The starting design was a 113-residue nanobody that sat against the helices of a hemerythrin-like domain-containing protein from Rhodospirillales. Every structure and binding effect described here was computed rather than measured.

Target sequence: MPITWREQMSVGIEEVDNDHRRLIDIINDFENSAQRGGGQVPDENMRSTLRRLQQYARDHFAREEKMQGKAQYAGMAENRIQHVLLLDSLNDFIVRFGEGKLGPGKVATDKMTEFLRRWLVDHILKVDLKMKGQIKLSG

Starting nanobody: EVQLVESGGGVVQPGGSLRLSCVASRISDFFSALAWYRQTPGNQRDWLATISYRGKAIYADSVKGRFTVSRDNAKNTVYLQMNSLRPEDTALYYCRDVFDDYWGQGTLVTVSS

A model of the two together, with the target as the first chain:
């Protein structure tokens, strides 16, 4: 099932919501490719998706941390630690994938699907929702 | 659901050492970052250190150089080695699953002469 954007996912900050929508699109595109390929995505395409997510996540975390710093968001210190850990988790996945430690194609694709959903939904979208109503930007 | 059990607390003299353990009921393959916190009565829990699944450690300035976090993934266990203990280190020490926000019950460390 694709991840469908819903109003309840909005953190009330357009730049963050746009980042979240872009992350959702990348993961949905990967899952659609897996479905079209009979549950398997070619290794090159898996690697490309992971590198896209890694770069976009770095950019998203940097934008978010800058915004949180300007707003003196109370959760900023913990959020920065979580961002380091999430990038470390993604790197761990990339390394084990490149070493062939995630199993054959369909098995590796299933693990990537489960990893990316948990990585995005549980640890980015839900955590960033805690900012809702807590960030005020000067206008 | 993850359960976390801390152990290794006790009474120690100033300048002494203790090693705390935190055993997790399971470790997620990619989301197993564990952290140590401590709490004195009437205060919020203070973050001390965090360790990722692959062993990347981050420390609070207050304990850097005295405390070392490590892990043994085969035993689902994270350790906090505490050296050069001071009376102000007296606290209830908690283990936390950072990603899933589970907490242990805590283990008491008392540093007194």
């Amino acid at each position: 099932m694709p991840i469908t954007w819903r109003e309840q996912m909005s953190v009330g900050i357009e730049e963050v919501d746009n980042d979240h929508r872009r992350l959702i699109d990348i993961i949905n595109d990967f899952e659609n490719s897996a479905q079209r390929g009979g549950g398997q995505v070619p290794d090159e395409n898996m690697r490309s998706t992971l590198r896209r997510l890694q770069q976009y996540a770095r950019d998203h975390f940097a934008r978010e941390e800058k915004m949180q710093g300007k707003a003196q968001y109370a959760g900023m210190a913990e959020n920065r630690i979580q961002h380091v850990l999430l990038l470390d988790s993604l790197n761990d996945f990339i390394v084990r994938f490149g070493e062939g430690k995630l199993g054959p194609g369909k098995v590796a694709t299933d693990k990537m699907t489960e990893f990316l959903r948990r990585w995005l939904v549980d640890h980015i979208l839900k955590v960033d929702l805690k900012m809702k109503g807590q960030i005020k930007l000067s206008g | 659901e993850v359960q976390l059990v801390e152990s290794g607390g006790g009474v120690v003299q100033p300048g002494g050492s203790l090693r705390l353990s935190c055993v997790a009921s399971r470790i997620s393959d990619f989301f197993s970052a564990l952290a140590w916190y401590r709490q004195t009565p009437g205060n919020q829990r203070d973050w001390l250190a965090t360790i990722s699944y692959r062993g990347k450690a981050i420390y609070a300035d207050s304990v850097k150089g005295r405390f070392t976090v490590s892990r043994d993934n085969a035993k689902n266990t994270v350790y906090l080695q505490m050296n050069s203990l001071r009376p102000e280190d007296t606290a209830l020490y908690y283990c936390r699953d950072v990603f899933d926000d589970y907490w242990g019950q805590g283990t008491l460390v008392t540093v007194s002469s």

Numbering runs sequentially along each chain, not by an antibody scheme, and all mutations were in the binder. From CDR1, Phe30 lay against the target's Asp92, Phe93, Arg96 and Phe115, and Phe31 against its Phe115, Arg118, Trp119 and His123. The binder's Ala33, Thr50, Val98 and Phe99 gathered around target Leu85. In CDR2, Ser52 and Arg54 met the target's Asp88 and Asp92, respectively, while in CDR3 the binder's own Arg96 paired with target Glu78, and its Asp100 with target Arg118.

Under the first candidate, Phe30Gln with Phe31Arg, interaction with the target was predicted to be strongly disfavoured relative to the start. Both rings had rested on a largely aromatic patch around target Phe115, and with a polar amide and a charged side chain in their place, the nanobody could not be positioned reliably. Lost hydrophobic packing was the likely cause, though neither mutation could be blamed individually.

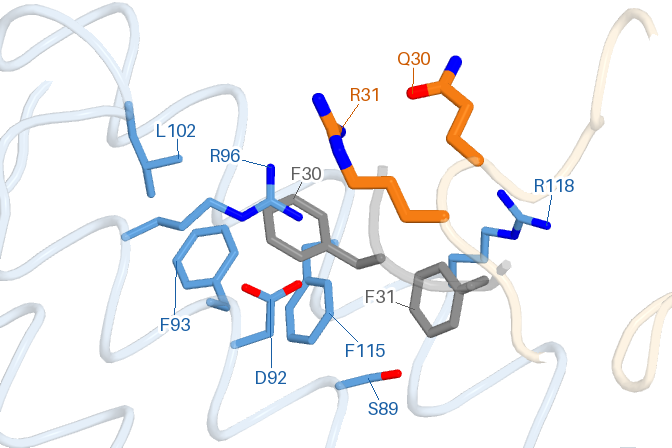
Phe30Gln and Phe31Arg laid onto the earlier pose near target Phe93, Arg96 and Phe115, with old side chains gray, new ones orange and target residues blue. These views use one predicted model apiece and draw its polar contacts as dashes; a bond that most other predictions lack is treated as absent in the text.

With Phe31Asp alone, the starting design remained by far the better predicted binder. No dependable pose emerged. Aspartate might in principle have paired with target Arg118, but a short carboxylate is costly to strip of water and probably could not replace a ring against target Phe115 and Trp119.

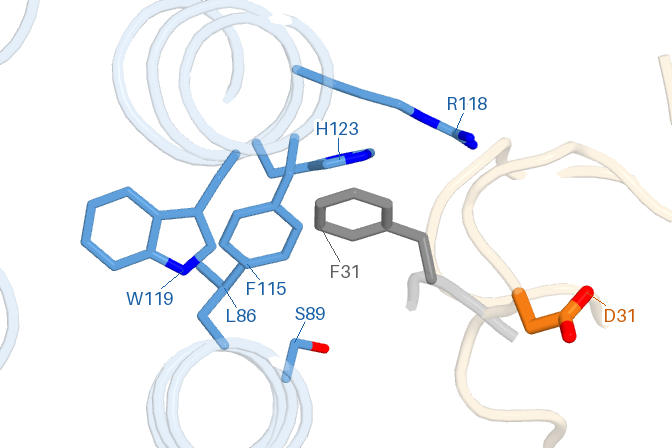
Phe31Asp laid onto the earlier pose, with target Phe115, Arg118, Trp119 and His123.

For Phe99Asn, predicted binding went down sharply. This CDR3 phenylalanine had covered the target's Leu85, Leu86 and His123, and the asparagine variant had no convincing placement. Leucine side chains offer an amide nothing to hydrogen-bond with, so this spot seemed to need nonpolar bulk.

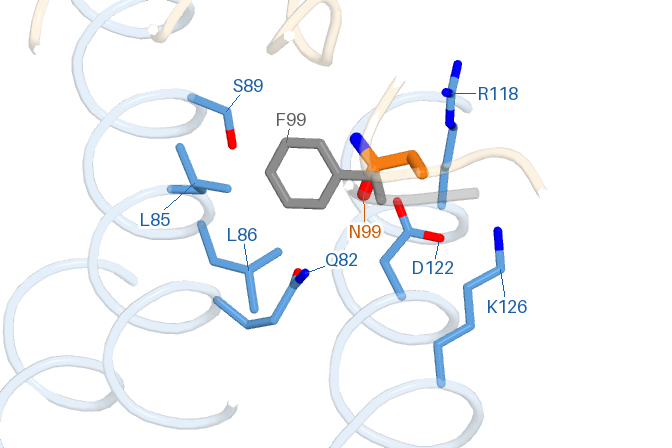
Phe99Asn with target Gln82, Leu85 and Leu86.

Pairing Phe31Ile with Phe99His left the modelled interaction heavily disfavoured. Isoleucine put a smaller hydrophobic group where the ring had met target Trp119, and histidine put a more polar ring where the target presented leucines. The binding geometry was uncertain, and the two effects could not be separated.

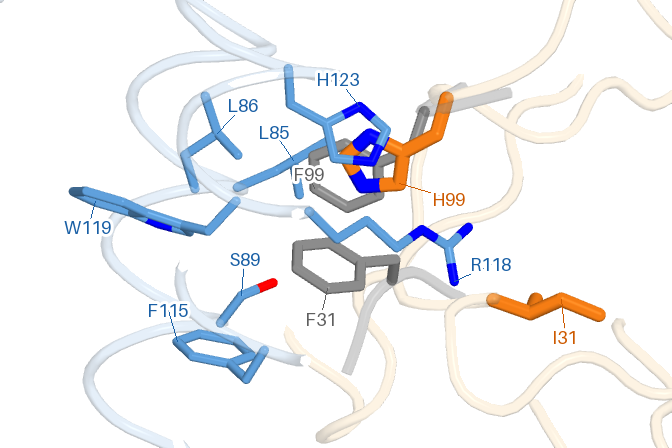
Phe31Ile and Phe99His laid onto the earlier pose, with target Leu85, Leu86, Phe115 and Trp119.

Once Asp29Glu and Lys56Leu went in, the starting design was outperformed in predicted binding. Asp29 had made a backbone hydrogen bond with target Arg96, whereas the longer glutamate lay against that arginine and formed a salt bridge. Lys56 had touched target Val84, and the leucine leaned on target Asp88 instead. Binder Arg54 also moved its salt bridge from target Asp92 to Asp88, escaping the like charge of target Arg96. Better charge pairing plausibly helped, but the credit belonged to the two mutations jointly, and both were carried forward in the new incumbent.

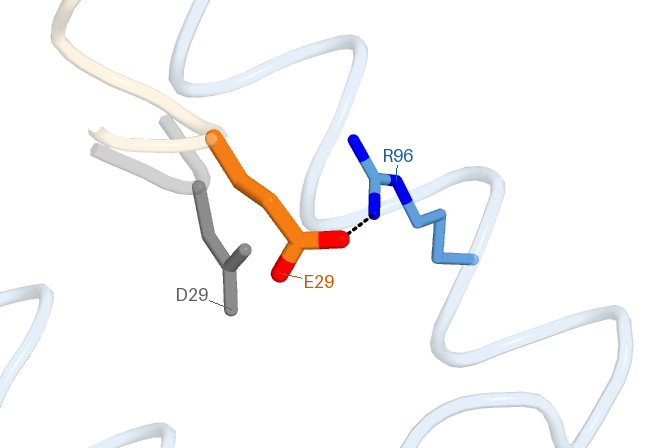
Asp29Glu beside target Arg96.

As for Arg54Asn with Leu56Asn, computed binding went down. Both asparagines hydrogen-bonded to target Asp88, and Asn54 still touched target Asp92, but the salt bridge and the packing against Asp88 were gone. Surface hydrogen bonds compete with water and may have repaid too little of what the pair gave up.

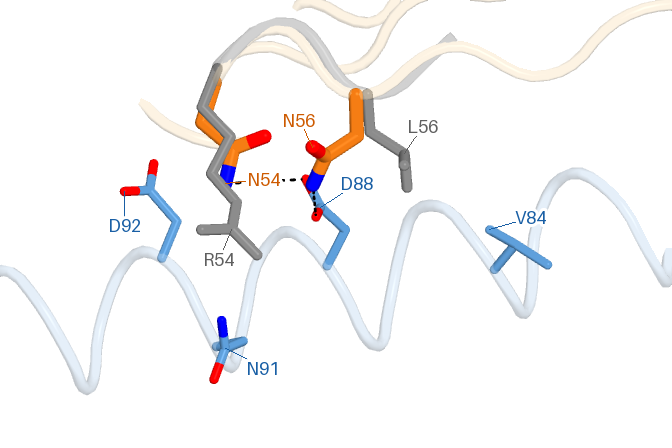
Arg54Asn and Leu56Asn with target Val84, Asp88 and Asp92.

Under the Phe31Ile and Thr50Pro variant, the predicted interaction was essentially unaffected, and the incumbent stayed. Ile31 kept the ring's contacts with target Phe115, Arg118, Trp119 and His123, while Pro50 met target Ile81 where threonine had met Leu85. Binder Phe99 also lost that leucine, but binder Val98 gained a backbone hydrogen bond to target Gln82, and binder Asp101 a salt bridge to target Lys130. A branched hydrophobe could apparently serve at position 31 in this setting, although the gains elsewhere may have masked a cost.

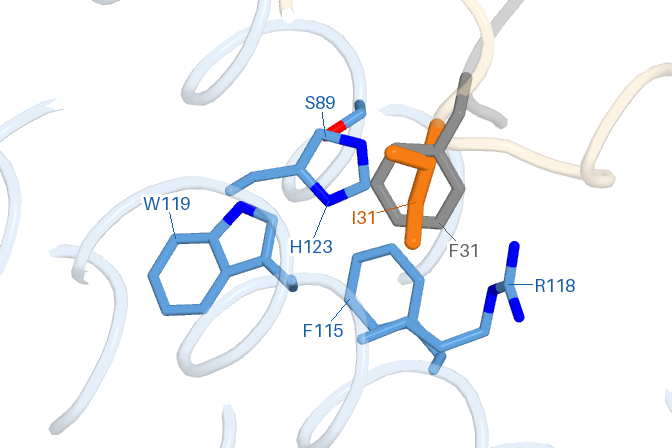
Phe31Ile among target Phe115, Arg118, Trp119 and His123.

With Arg54Ser, the incumbent was overtaken as a predicted binder, and the serine was carried forward. It exchanged the salt bridge to target Asp88 for a hydrogen bond and still lay against target Asp92, while binder Phe31 gained contact with target Ser89. A small hydroxyl may have served this acidic edge without the cost of immobilising a long, flexible arginine. Since Asn54 had made similar contacts, the result also cast some suspicion on Leu56Asn in the double asparagine candidate.

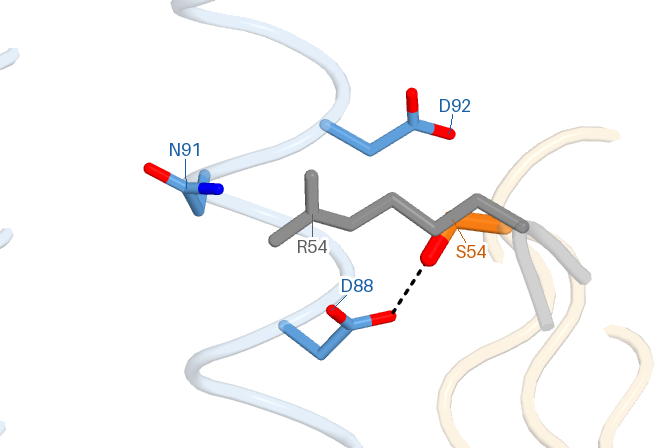
Arg54Ser with target Asp88, Asn91 and Asp92.

In the case of Phe31His, predicted binding fell steeply. Histidine gave up the packing against target Phe115, Arg118, Trp119 and His123, instead touching target Leu86 and hydrogen-bonding to target Ser89 and Asp122. The binder's Val98 and Phe99 lost target Leu85 and His123, respectively, and its Arg96 came near the like-charged target Lys130. A ring alone was evidently not enough, and this polar one seemed to find new partners at the expense of the wider interface.

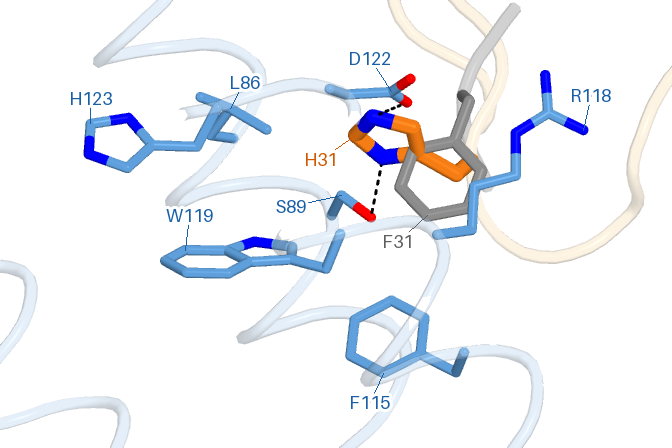
Phe31His with target Ser89, Phe115, Trp119 and Asp122.

Under Ser52Tyr, the computed interaction was strongly disfavoured. Ser52 had hydrogen-bonded to target Asp88, and the variant yielded no trustworthy pose. Tyrosine also has a hydroxyl, but carries it at the far end of a bulky ring that probably did not fit so close to the helix.

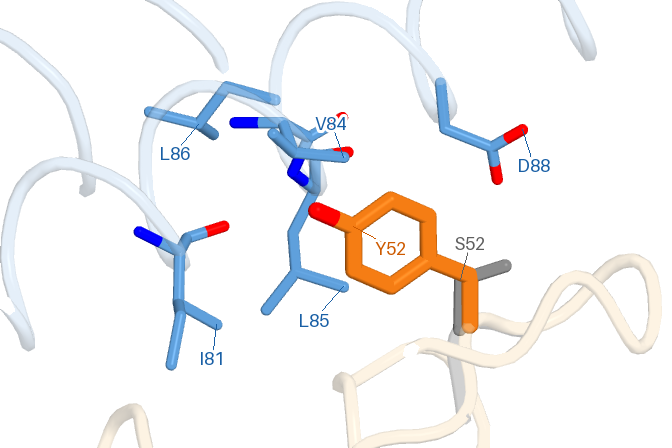
Ser52Tyr laid onto the earlier pose, with target Val84, Leu85 and Asp88.

When Ile58Leu and Asp101Asn were introduced, the incumbent was roughly matched in predicted binding, and neither was kept. Leucine touched target Val84 just as isoleucine had, and binder position 101 made no lasting contact with the target in either form. That fitted a conservative hydrophobic exchange combined with removal of a charge the interface was not using.

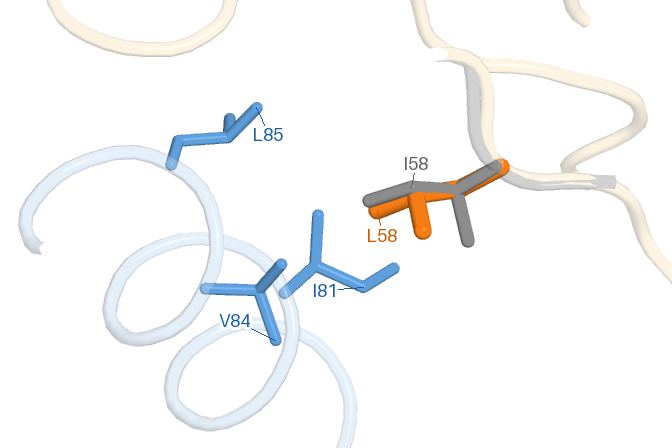
Ile58Leu with target Ile81, Val84 and Leu85.

For Phe31Lys with Thr50Gln, expected binding dropped a long way. In the incumbent, Phe31 occupied the aromatic patch and Thr50 lay against target Ile81 and Leu85, whereas the candidate could not be placed with any certainty. A charge at position 31 was a reasonable suspect, given the aspartate result, but the longer glutamine may have contributed.

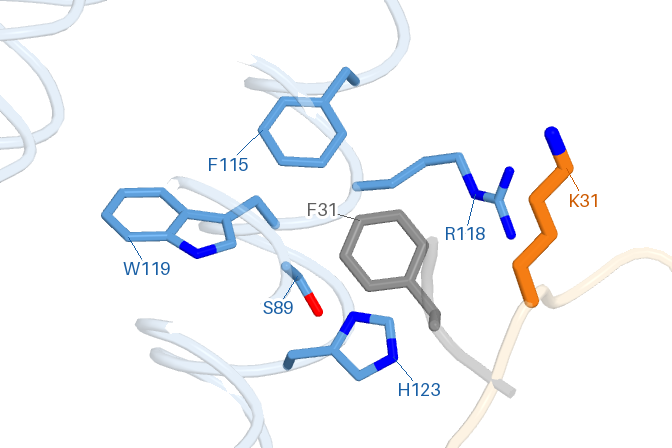
Phe31Lys laid onto the earlier pose, with target Phe115, Arg118 and Trp119.

Under the Ala33Ile variant, interaction was predicted to be severely disfavoured. The alanine methyl had sat against target Leu85, and no reliable complex was obtained with isoleucine. Because the binder's Thr50, Val98 and Phe99 already surrounded that leucine, there was probably no room for a larger side chain, however hydrophobic.

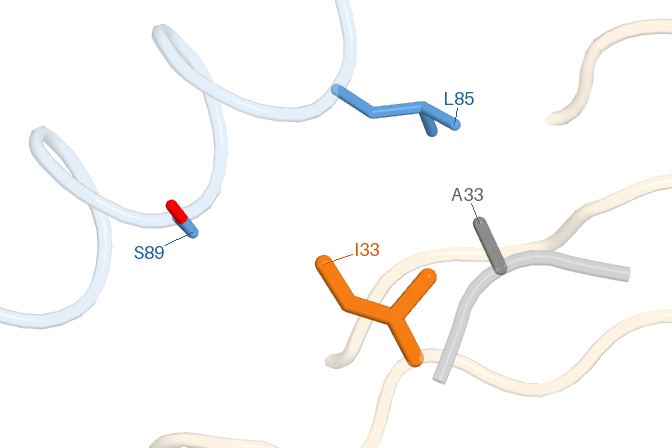
Ala33Ile beside target Leu85 and Ser89.

With Glu29Asp and Ser54Arg, which restored two starting residues, the incumbent remained the better modelled binder. Position 29 fell back from a salt bridge to a backbone hydrogen bond with target Arg96. Arg54 paired with target Asp92 but again stood near the positive charge of that same arginine, and binder Phe31 and Phe99 lost target Ser89 and Gln82, respectively. A regained salt bridge between binder Asp100 and target Arg118 apparently did not compensate.

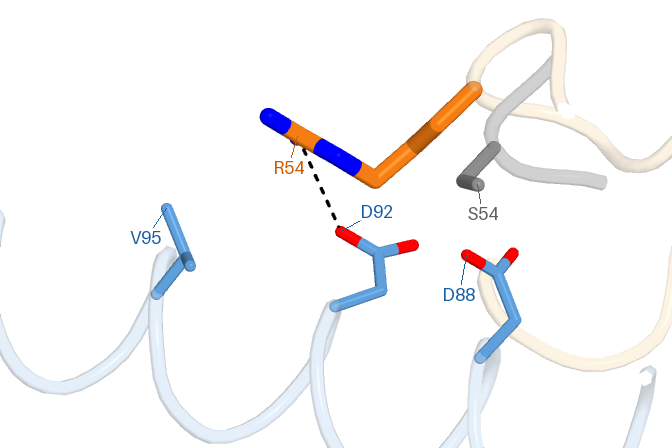
Ser54Arg with target Asp88, Asp92 and Val95.

As for Phe30Ile with Leu56Lys, predicted binding went far down. Phe30 had spanned the target's Asp92, Phe93, Arg96 and Phe115, and Leu56 had rested on its Asp88. Isoleucine may have lacked the ring's reach and flat face, but with two mutations and no credible pose, the contacts could not settle the cause.

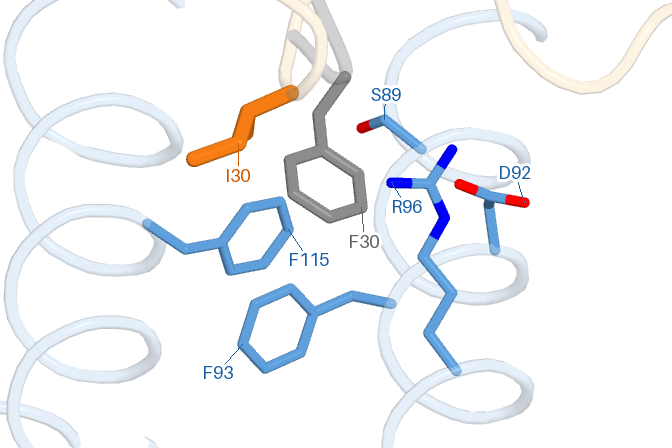
Phe30Ile with target Asp92, Phe93, Arg96 and Phe115.

Under Phe31Met with Ser54Asn, the modelled interaction was greatly disfavoured. Methionine kept the aromatic patch but lost target Ser89, and asparagine made the same contacts as serine. Binder Phe30 lost its backbone hydrogen bond to that Ser89 and binder Phe99 its contact with target Gln82, while binder Asp100 paired with target Arg118. These modest shifts did not explain so large a decline.

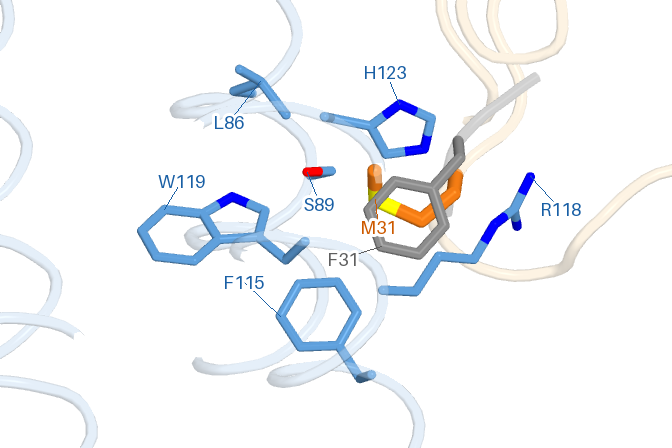
Phe31Met with target Ser89, Phe115, Trp119 and His123.

The best design overall therefore carried Asp29Glu, Arg54Ser and Lys56Leu. It was predicted to bind far better than the start, and its interface was modelled with confidence.

Final nanobody: EVQLVESGGGVVQPGGSLRLSCVASRISEFFSALAWYRQTPGNQRDWLATISYSGLAIYADSVKGRFTVSRDNAKNTVYLQMNSLRPEDTALYYCRDVFDDYWGQGTLVTVSS

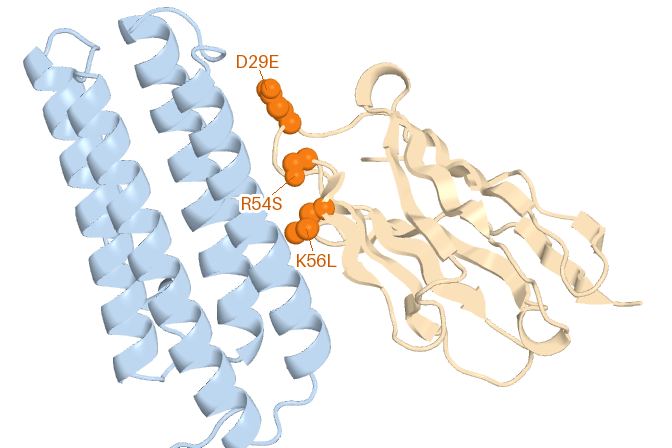
The final complex, with the target pale blue, the binder pale orange and the side chains from Asp29Glu, Arg54Ser and Lys56Leu as orange spheres.

Against this target, the predictions favoured a hydrophobic centre carried by the binder's Phe30 and Phe31 on the aromatic patch around target Phe115, and its Phe99 over target Leu85 and Leu86. Every candidate with a charged or polar residue at one of those positions fared far worse. Nonpolar replacements were no guarantee either, since only Ile31, accompanied by Pro50, held level. Close to the helix, the predictions favoured small side chains, alanine at binder position 33 against target Leu85 and serine at 52 against target Asp88, and argued against bulk at either.

The predicted gains came around that centre. The favoured combination was a glutamate at binder position 29 reaching target Arg96, a leucine at 56, and a serine at 54 hydrogen-bonding to target Asp88. Arginine at binder position 54 was better avoided in these models, even though it could form a salt bridge with the target's acidic edge.